# Sequence Variation at a Nanobody Interface with a YceI-like Domain Protein

The surface covered by the nanobody is largely greasy and aromatic. The target is a lipid/polyisoprenoid-binding YceI-like domain-containing protein from Roseobacteraceae. On the target's side, Phe45, Leu181, Pro183 and Val184 offer oily contacts, while Tyr50, Trp94, Met98 and Trp103 surround a more enclosed aromatic patch. His44 adds a hydrogen-bonding edge, and Glu102 a negative charge.

The target sequence was: MRLANIILAGSLAAAPVYAAELAVPSGTYELKPTHSSLHWQVKHFGISNYTGSFTGLSATLELDAADPENSQLTATVNTASVDTGFPWPEAHDWNAEMAGPEWFNADAFPKAEFTATSLSMTGDNSGEMTGDLTFLGVTKPISMEVSLIGALGERKHADGAVMGFEAMAKFNRSDFGFGMLIPVASDEVTLFINAEFHQIVE

The starting nanobody sequence was: EVQLVESGGGLVQPGGSLRLSCAASDYPLRDYVNGWYRQAPGKGREFVAAIDLDGDLQYADSVKGRFTISRDNSKNTVYLQMNSLRAEDTAVYYCAAMDISELFSAYWGQGTQVTVSS

In silico complex, binder last:
Amino acid sequence: MRLANIILAGSLAAAPVYAAELAVPSGTYELKPTHSSLHWQVKHFGISNYTGSFTGLSATLELDAADPENSQLTATVNTASVDTGFPWPEAHDWNAEMAGPEWFNADAFPKAEFTATSLSMTGDNSGEMTGDLTFLGVTKPISMEVSLIGALGERKHADGAVMGFEAMAKFNRSDFGFGMLIPVASDEVTLFINAEFHQIVE
Amino acid sequence: EVQLVESGGGLVQPGGSLRLSCAASDYPLRDYVNGWYRQAPGKGREFVAAIDLDGDLQYADSVKGRFTISRDNSKNTVYLQMNSLRAEDTAVYYCAAMDISELFSAYWGQGTQVTVSS
């Protein structure tokens, strides 16, 4: 439900200002790691989905609020921050093994990096973003669907603007030379991303 | 406890052929998803080929048309026939047996070296 933003500020029927893109300034925003998440998902033997995460996230968004397609995004994942959620780490420390040399090899490849190369708006609050993912020393383009969930404008008490996004990507990990246990851990990986960006205010 | 023993690696010229074998001693390999993987120095372990419980075959794009995975249940052995070998096929080749009762574990062989050079 879209209500007119500029017309009725003084009435009870005055629209809440939900115009997130219109209410937030251009500038530098940083991902807030404590309010954000990255989950990865693969099929296990083709019969179920297994979901894990990475907890070491950072990202910088240079927002062009007047023309969002000109915005720039870079993001980094600490590969040693893999969290499989395996419930019995004493039986098998899957986090340590996946960070190890036969899997992510985090000592040699401590970061996965994404640099956005384009954004095409698909709706008022949604778009398709393409960018270069560098993972295990290999750089390949991936695409993701991105949606703006909500935004808060600048506020009186020194807090800058805030935007929340969700995103989903699919790619084949073999494209990055990462073929461990294909096909019983699927080649196709689905990423689920929730990112909260906070304006850097001087 | 599946113990896997690979054999058949060696030095071969470009365009040549090798046949790798992976024999198991304890359990029928047909009860597992069987796969071949390879690892070159400085690279991750790469998928090569697999045969599932239904006998369906999967291959990495880089080896399609040149490599063939097969299983002989009477010998409890999985094979990788490698034809038209190229320098980029040089790697240690590992066989694996993968059971759904494990999350991401497999039984691995020790590896066998394949070197393609003139």
């Amino acid at each position: 439900m879209r209500l007119a933003n500029i017309i009725l500020a003084g009435s009870l029927a005055a629209a809440p200002v939900y115009a997130a893109e219109l209410a937030v300034p251009s500038g530098t925003y940083e991902l807030k790691p404590t309010h954000s998440s990255l989950h990865w998902q693969v099929k296990h033997f083709g019969i179920s989905n297994y979901t894990g995460s990475f907890t070491g996230l950072s990202a910088t968004l240079e927002l062009d609020a007047a023309d969002p397609e000109n915005s720039q995004l870079t993001a980094t994942v600490n590969t040693a921050s893999v969290d499989t959620g395996f419930p019995w780490p004493e039986a098998h420390d899957w986090n340590a093994e996946m960070a190890g040399p036969e899997w992510f090899n985090a000592d040699a490849f401590p970061k996965a990096e994404f640099t956005a190369t384009s954004l095409s708006m698909t709706g008022d609050n949604s778009g398709e973003m393409t960018g270069d993912l560098t993972f295990l020393g290999v750089t390949k383009p991936i695409s993701m669907e991105v949606s703006l969930i909500g935004a808060l404008g600048e506020r009186k008490h020194a807090d800058g603007a805030v935007m929340g996004f969700e995103a989903m990507a699919k790619f084949n990990r073999s494209d990055f030379g990462f073929g461990m246990l294909i096909p019983v851990a699927s080649d196709e990986v689905t990423l689920f991303i929730n990112a909260e960006f906070h304006q850097i205010v001087e | 406890e599946v113990q896997l023993v690979e054999s058949g690696g060696g030095l071969v010229q470009p365009g040549g052929s090798l046949r790798l074998s992976c024999a198991a001693s304890d359990y029928p390999l047909r009860d597992y998803v069987n796969g071949w993987y390879r690892q070159a120095p400085g690279k991750g372990r790469e998928f090569v080929a697999a045969i599932d419980l239904d006998g369906d075959l999967q291959y990495a794009d880089s080896v399609k048309g040149r490599f063939t995975i097969s299983r002989d249940n009477s010998k409890n052995t999985v094979y990788l026939q490698m034809n038209s070998l190229r320098a980029e096929d040089t790697a240690v080749y590992y066989c694996a047996a993968m059971d759904i009762s494990e999350l991401f574990s497999a039984y691995w062989g020790q590896g066998t070296q394949v070197t393609v050079s003139s």

Binder residues were numbered sequentially along the chain, not by an antibody scheme. Structures and changes in binding alike were computed, not measured.

In the starting model, the third binding loop (CDR3) supplied most of the contacts. Framework residues contributed too: Arg45 formed a salt bridge with the target's Glu102, and Tyr37, Phe47 and Trp108 lay against the segment from Gly179 to Ile182. Each variant below was built on the working design, the best one found up to that point.

## 1. Positions 58, 98 and 99

The first variant placed asparagine in place of Gln58 in CDR2, and aspartate in place of Met98 and serine in place of Asp99 in CDR3. Gln58 had rested on the target's Pro183 and Met98 on its Leu181 and Val184, while Asp99 only grazed Phe45.

It was through these three changes that the binder was modified, and its predicted affinity for the target fell sharply. No reliable model of the complex emerged, so new contacts could not be described. A charged aspartate probably suited the oily Leu181 and Val184 poorly, but the three effects could not be separated.

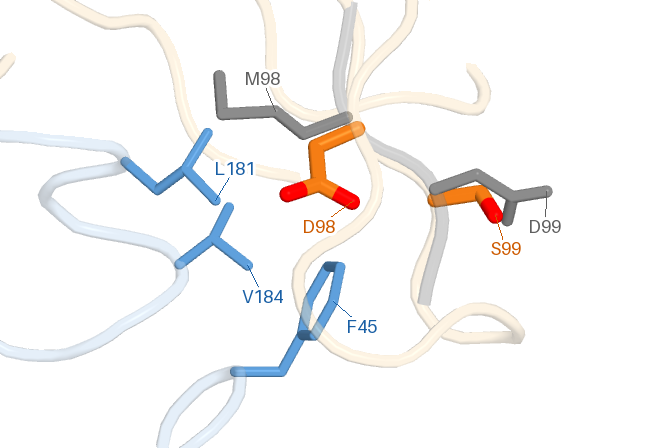
Close-up of aspartate in place of Met98 and serine in place of Asp99, with the old side chains in gray, the new ones in orange and the target's Phe45, Leu181 and Val184 in blue. These views use one predicted model apiece and draw its polar contacts as dashes; a bond that most other predictions lack is treated as absent in the text.

## 2. Position 104

The next variant carried tyrosine in place of Phe104. This CDR3 phenylalanine had been deeply engaged, touching the target's Val42, His44, Tyr50, Trp94, Met98, Trp103 and Ala185.

With this change, affinity for the target was predicted to stay about where it was, and the working design was kept. Tyr104 now lay against His92 instead. Tyr37 reached Gly179, the Gln39 side chain hydrogen-bonded to the backbone of Pro101, and Arg45 gained a backbone pairing with Met180. In exchange, Val33 left Phe45, and the backbones of Glu102 and Leu103 lost their hydrogen bonds to His44. The gains may roughly have offset the losses.

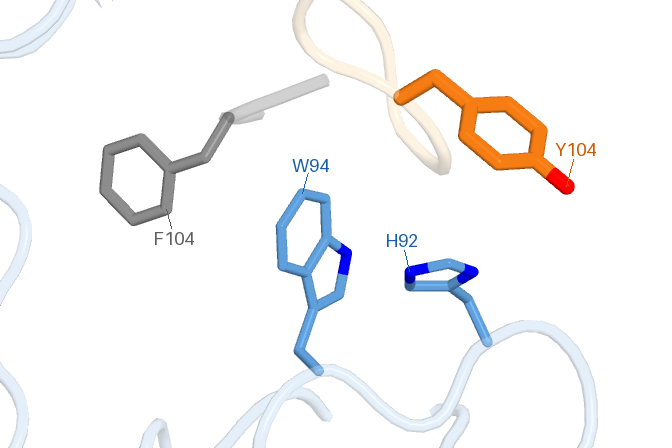
Close-up of tyrosine in place of Phe104, with the old binder laid onto the new pose and the target's His92 and Trp94 shown.

## 3. Positions 50, 100 and 103

Here leucine stood in place of Ala50 in CDR2, with phenylalanine in place of Ile100 and tyrosine in place of Leu103 in CDR3. Ala50 had touched the target's Pro183, and Ile100 its Phe45 and Ile47. Leu103 had lain against Tyr50, Phe86 and Trp94, with its backbone hydrogen-bonded to His44.

The combined change was predicted to hurt binding to the target badly, and it was not adopted. The model gave no dependable placement for the new side chains. All three were larger than those they replaced, so crowding was a plausible cause, though no single change could be blamed.

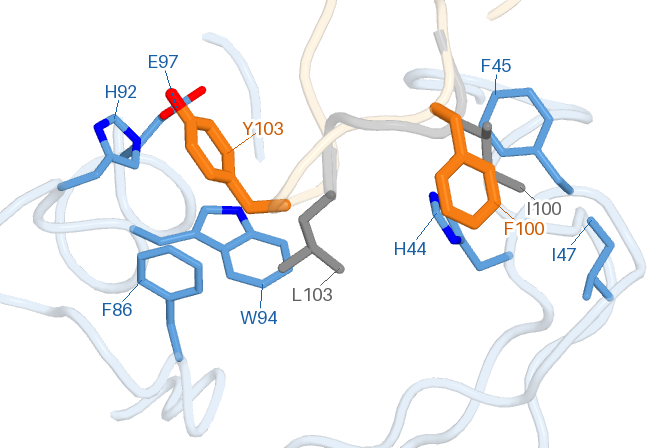
Close-up of tyrosine in place of Leu103 and phenylalanine in place of Ile100, with the target's His44, Phe45, Ile47, Phe86, His92, Trp94 and Glu97 shown.

## 4. Position 106

This variant had phenylalanine in place of Ala106, a small residue near the end of CDR3 that had made only marginal contact with the target's Leu181.

In the event of this change, affinity for the target would probably decrease, and by a wide margin; the working design stood. Phe106 did gain a fuller contact with Leu181. Elsewhere, however, Ile100 lost Ile47, and the backbones of Glu102 and Leu103 lost their hydrogen bonds to His44. The bulky ring may have pushed the loop out of its earlier position.

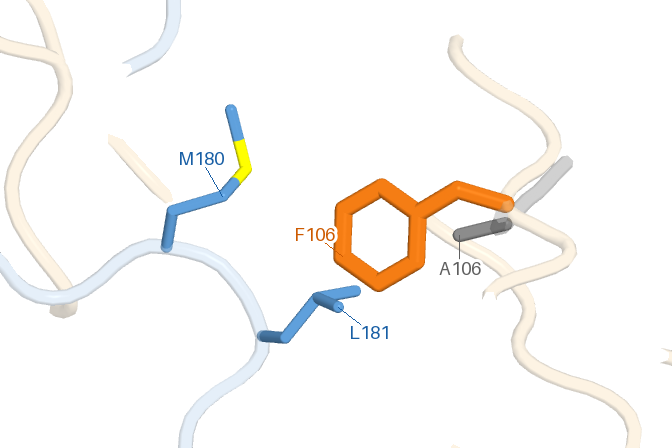
Close-up of phenylalanine in place of Ala106, with the target's Met180 and Leu181 shown.

## 5. Position 58

Methionine was introduced in place of Gln58, the CDR2 residue resting on the target's Pro183.

It was through this change alone that the binder was modified, and its predicted affinity for the target held steady. The working design was retained. Met58 met the same proline, and no other contact was altered. Proline presents a nonpolar surface that either flexible side chain could probably cover.

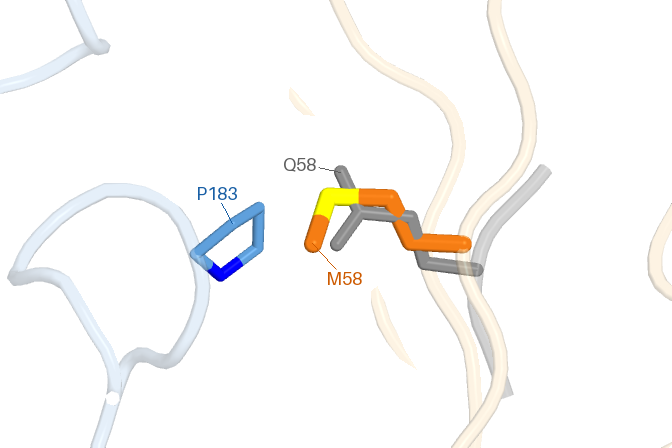
Close-up of methionine in place of Gln58, with the target's Pro183 shown.

## 6. Position 104

Threonine was placed in place of Phe104, which in the working design still filled the patch formed by the target's Val42, His44, Tyr50, Trp94, Met98, Trp103 and Ala185.

This change was predicted to help binding to the target, and the variant became the new working design. Thr104 touched only His92. Tyr37 gained Gly179, the Gln39 side chain hydrogen-bonded to the backbone of Pro101, and Leu103 reached Trp88. Val33 lost Phe45, and the backbone hydrogen bonds from Glu102 and Leu103 to His44 disappeared. Because so many contacts were given up, the contact pattern did not clearly explain the improvement.

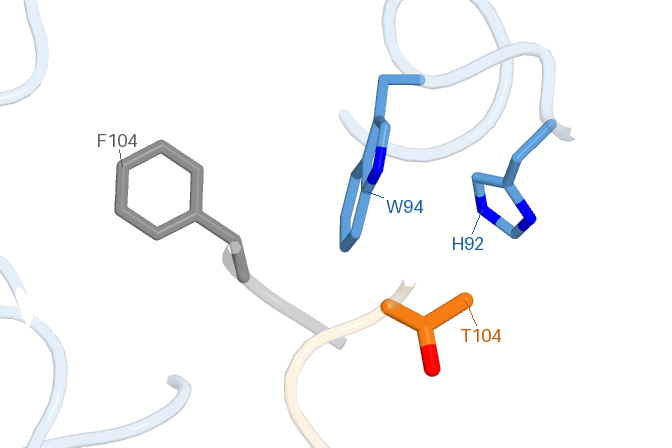
Close-up of threonine in place of Phe104, with the old binder laid onto the new pose and the target's His92 and Trp94 shown.

## 7. Positions 33, 58 and 104

Alanine was introduced in place of Val33 in CDR1, valine in place of Gln58, and isoleucine in place of Thr104. These residues had touched the target's Val184, Pro183 and His92, respectively.

In the event of these changes together, affinity for the target would probably drop steeply, so they were set aside. Ala33 only grazed Val184, Val58 kept Pro183, and Ile104 left His92 for a faint contact with Trp94. Phe47 gained Pro183 and Leu53 gained Phe45, apparently without compensating. Weaker packing at positions 33 and 104 may have contributed, but their shares were unresolved.

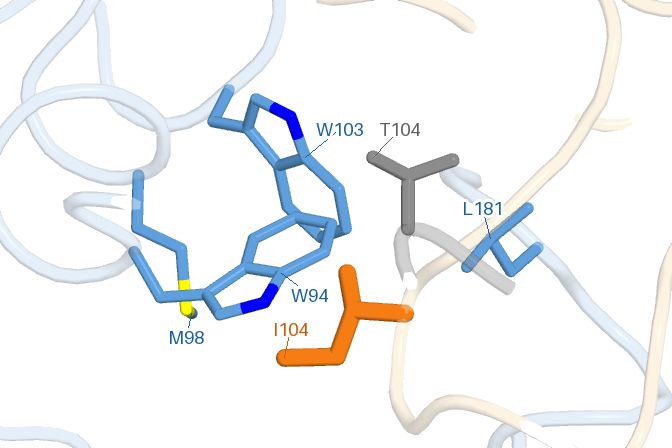
Close-up of isoleucine in place of Thr104, with the old binder laid onto the new pose and the target's Trp94, Met98, Trp103 and Leu181 shown.

## 8. Position 103

Isoleucine was tested in place of Leu103, whose CDR3 side chain now lay against the target's Trp88.

The change was predicted to make no real difference to binding, and the working design was unchanged. Ile103 touched Phe86, Trp88 and Ala91, and its backbone hydrogen-bonded to Trp94. The side chains are similar in size and greasiness, which fits a neutral result, although the added contacts brought no predicted benefit.

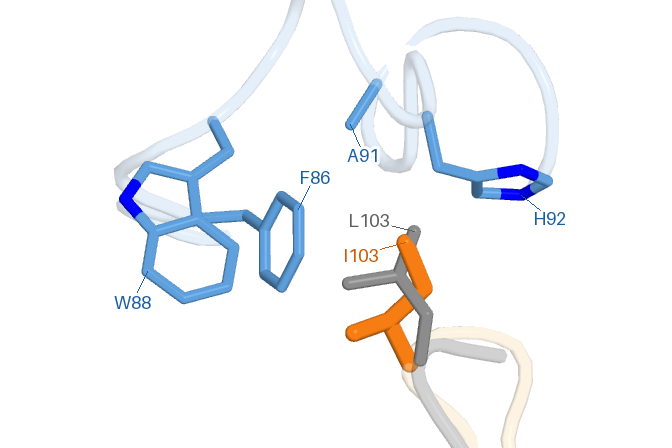
Close-up of isoleucine in place of Leu103, with the target's Phe86, Trp88, Ala91 and His92 shown.

## 9. Position 98

Glutamine took the place of Met98, the CDR3 residue lying against the target's Leu181 and Val184.

It was through this single change that the binder was modified, and its predicted affinity for the target fell heavily. The previous working design was kept. Gln98 touched the same two residues, so the contacts did not account for the size of the loss. In this setting, a polar side chain may simply have been a poorer partner for an oily surface.

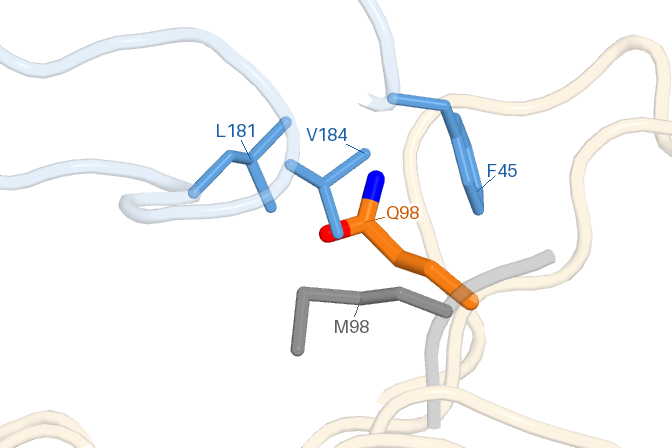
Close-up of glutamine in place of Met98, with the target's Phe45, Leu181 and Val184 shown.

## 10. Position 105

Leucine replaced Ser105, a CDR3 residue that had hydrogen-bonded to the target's His44.

With this change in place, affinity for the target would probably stay put, and the working design remained as it was. Leu105 lay against His44 and Leu181, and Ile100 also came into contact with His44. A polar interaction had been exchanged for nonpolar contact, and the two may have been worth about the same here.

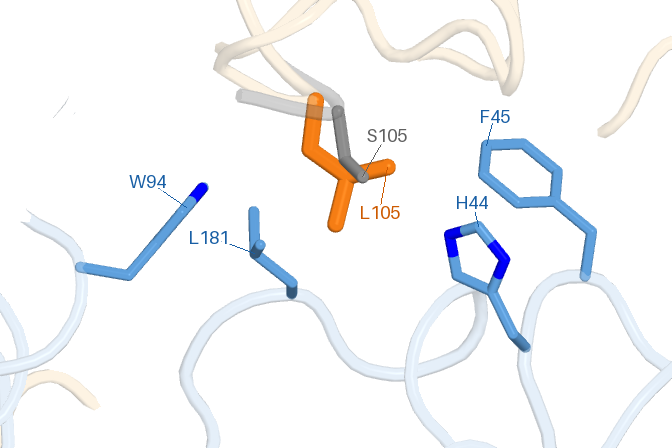
Close-up of leucine in place of Ser105, with the target's His44, Phe45, Trp94 and Leu181 shown.

## 11. Positions 100, 105 and 106

This variant combined threonine in place of Ile100, leucine in place of Ser105 and leucine in place of Ala106. Ile100 had covered the target's Phe45 and Ile47, Ser105 had hydrogen-bonded to His44, and Ala106 had scarcely met Leu181.

Together these changes were predicted to harm binding to the target severely, and they were not carried forward. No trustworthy arrangement of the interface was obtained. Since leucine at 105 had been neutral alone, suspicion fell on the more polar Thr100, the bulkier Leu106, or the combination.

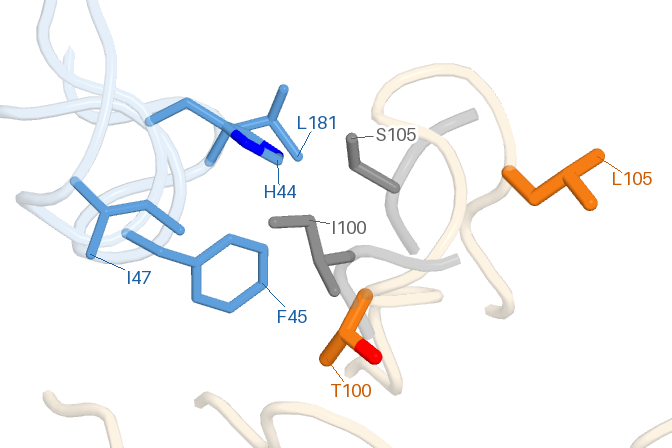
Close-up of threonine in place of Ile100 and leucine in place of Ser105, with the target's His44, Phe45, Ile47 and Leu181 shown.

## 12. Position 103

Aspartate was placed in place of Leu103, which still lay against the target's Trp88.

It was through this change that the binder was modified, and its predicted affinity for the target fell clearly, leaving the working design in place. Asp103 still touched Trp88, while Ser105 gained contact with Trp94. A negative charge was probably a poor substitute for a greasy side chain beside these aromatic residues.

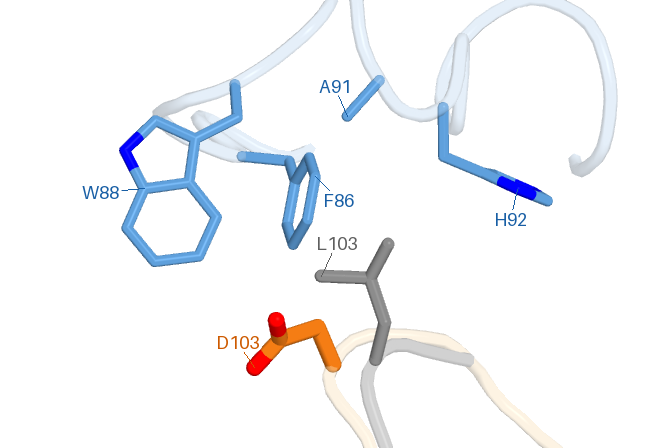
Close-up of aspartate in place of Leu103, with the target's Phe86, Trp88, Ala91 and His92 shown.

## 13. Position 103

The following variant had glutamine in place of Leu103, again starting from the contact with the target's Trp88.

This change, too, was predicted to weaken binding to the target, and it was not retained. Gln103 kept the contact with Trp88, and nothing else shifted. As glutamine is uncharged, polarity itself may have been unwelcome here, not charge alone.

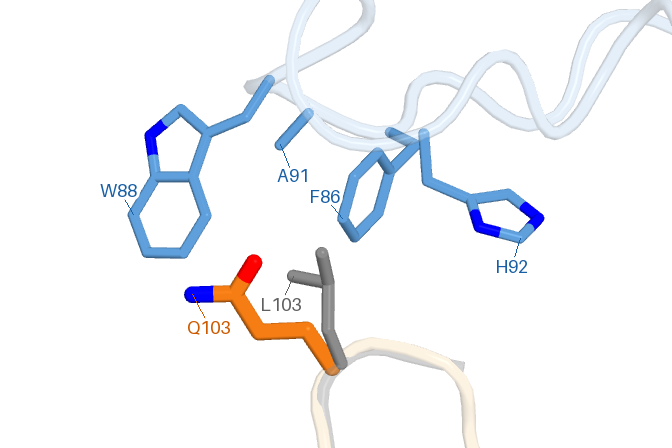
Close-up of glutamine in place of Leu103, with the target's Phe86, Trp88, Ala91 and His92 shown.

## 14. Positions 98, 104 and 105

Three CDR3 changes were combined: glutamine in place of Met98, phenylalanine in place of Thr104 and leucine in place of Ser105. Met98 had touched the target's Leu181 and Val184, Thr104 its His92, and Ser105 had hydrogen-bonded to His44.

In the event of this combination, affinity for the target would probably increase, and the variant became the working design. Phe104 returned to the patch of Tyr50, Trp94, Met98 and Trp103, Leu105 met Trp94, and Gln98 kept both earlier contacts. Val33 reached Phe45 and Pro183, and the backbone of Ile100 hydrogen-bonded to His44, while Ile100 lost Ile47 and Leu103 lost Trp88. Renewed aromatic packing may have helped, but the credit belonged to the set.

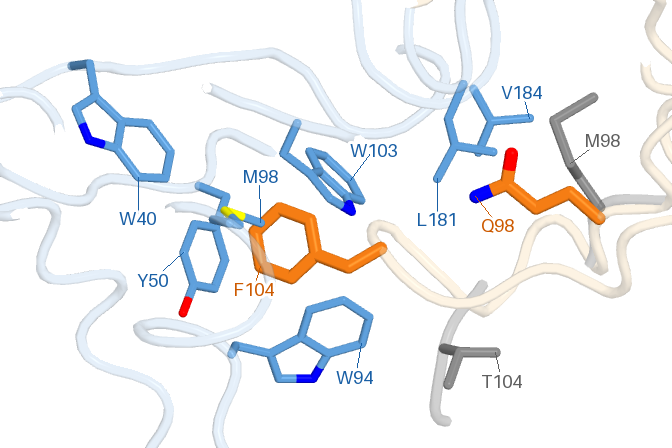
Close-up of phenylalanine in place of Thr104 and glutamine in place of Met98, with the old binder laid onto the new pose and the target's Trp40, Tyr50, Trp94, Met98, Trp103, Leu181 and Val184 shown.

## 15. Positions 52, 100 and 105

Glutamate was introduced in place of Asp52 in CDR2, valine in place of Ile100 and phenylalanine in place of Leu105. Asp52 had only brushed the target's Phe45. Ile100 had covered Phe45 while its backbone hydrogen-bonded to His44, and Leu105 had lain against Trp94.

It was through these changes that the binder was modified, and its predicted affinity for the target fell sharply; the working design was kept. Glu52 reached Pro183, but Val100 lost the backbone bond and Phe105 barely met Trp94. Leu103 gained a backbone hydrogen bond to His44 but lost Val42, Val33 lost Pro183, and Glu46 lost Gly177. Poorer packing was a likely factor, without a single identifiable culprit.

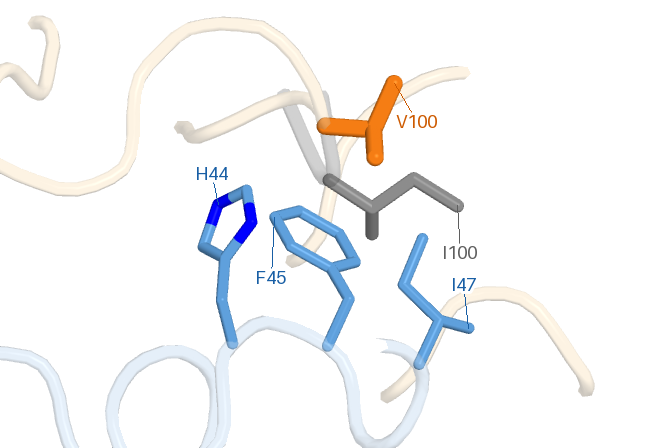
Close-up of valine in place of Ile100, with the target's His44, Phe45 and Ile47 shown.

## 16. Position 58

Methionine was tried again in place of Gln58, now in the newer working design, where Gln58 made only slight contact with the target's Ile182 and Pro183.

The change was predicted to leave binding to the target essentially unaltered, and it was not adopted. Met58 covered Pro183 more fully. This spot probably lay where extra nonpolar contact counted for little.

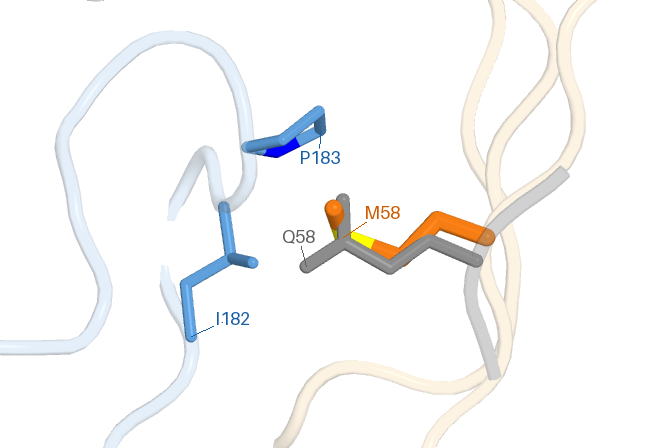
Close-up of methionine in place of Gln58, with the target's Ile182 and Pro183 shown.

## 17. Position 103

Isoleucine was again placed in place of Leu103. In this working design, the leucine touched the target's Val42, His44, Tyr50 and Ala185.

In the event of this change, affinity for the target would probably increase, and the variant became the working design. Ile103 kept His44, Tyr50 and Ala185 but not Val42. Phe104 gained Trp40 and Ala106 gained Leu181, whereas the backbone of Glu102 lost its hydrogen bond to His44. The branched side chain may have fitted this loop arrangement better, perhaps aiding its neighbors' packing.

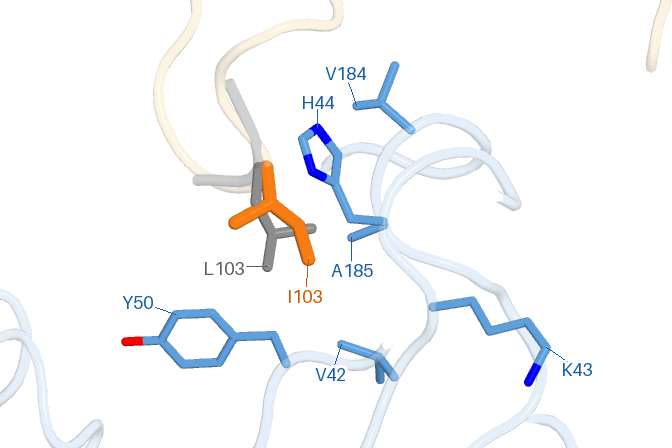
Close-up of isoleucine in place of Leu103, with the target's Val42, Lys43, His44, Tyr50, Val184 and Ala185 shown.

## 18. Position 103

Tyrosine was then placed in place of Ile103, which had been in contact with the target's His44, Tyr50 and Ala185.

It was through this change that the binder was modified, and its predicted affinity for the target fell steeply, so isoleucine was retained. Tyr103 turned to Phe86 and Trp88. The backbone of Ile100 lost its hydrogen bond to His44, and Phe104 lost Trp40 and Met98. The larger, more polar side chain probably could not occupy the space that isoleucine had filled.

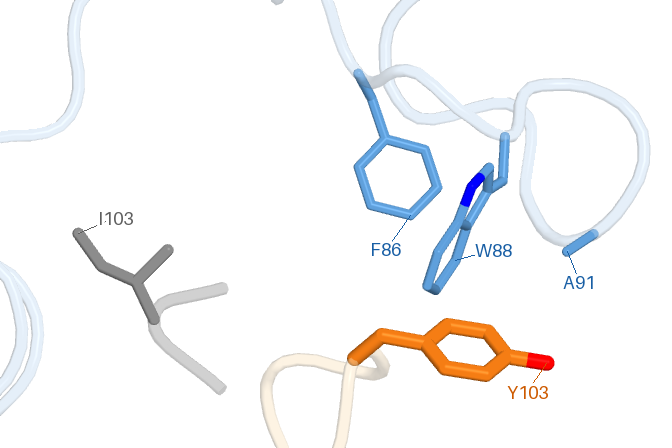
Close-up of tyrosine in place of Ile103, with the old binder laid onto the new pose and the target's Phe86, Trp88 and Ala91 shown.

## The final design

The best design overall was the variant with isoleucine at position 103. It differed from the starting nanobody by glutamine in place of Met98, isoleucine in place of Leu103 and leucine in place of Ser105, and was predicted to bind far better than the start.

The final nanobody sequence was: EVQLVESGGGLVQPGGSLRLSCAASDYPLRDYVNGWYRQAPGKGREFVAAIDLDGDLQYADSVKGRFTISRDNSKNTVYLQMNSLRAEDTAVYYCAAQDISEIFLAYWGQGTQVTVSS

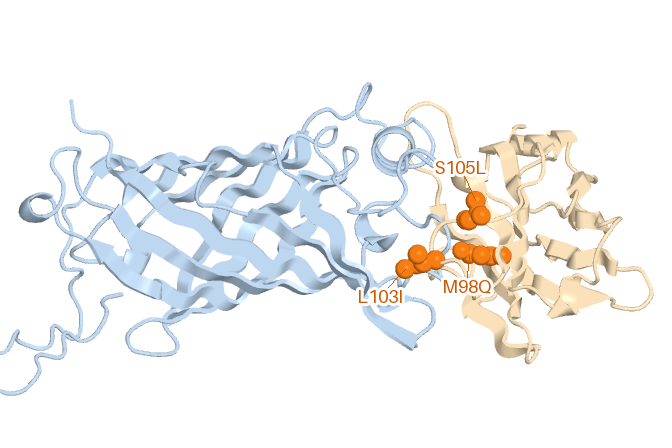
The whole final complex, with the target in pale blue, the binder in pale orange and the side chains that differ from the start as orange spheres.

## What this target wants from a binder

The predictions favored a CDR3 that presents nonpolar side chains to the target's aromatic patch. Position 103 gave the clearest lesson: isoleucine was neutral in one setting and beneficial in another, whereas aspartate and glutamine were unfavorable and tyrosine strongly so. A compact, branched, greasy residue was favored there.

Position 104 depended on its surroundings. Phenylalanine filled the patch around Trp94, Met98 and Trp103 in the final model, yet threonine had improved an earlier design and tyrosine had been neutral. Leucine at 105 was neutral alone and part of a favorable set. Glutamine at 98 was harmful alone but acceptable within that same set, so it should not be transferred without its partners. Aspartate at 98 appeared only in a failed combination, which makes it a doubtful choice.

Position 106 seemed to need a small residue, since phenylalanine was strongly unfavorable. Ile100 was best left alone, although its replacements were tested only in groups. In CDR2, position 58 accepted glutamine or methionine against Pro183, offering little leverage. Val33 and Ala50 also met this edge of the target, but their replacements were never isolated.

The framework contacts were not varied. Keeping Arg45 opposite the target's Glu102, together with Tyr37, Gln39, Phe47 and Trp108, was therefore a cautious choice, not a tested rule. Overall, the predictions favored close nonpolar packing in CDR3 and advised against charge or polarity at 103, excess bulk at 103 and 106, and judging any CDR3 change apart from its neighbors.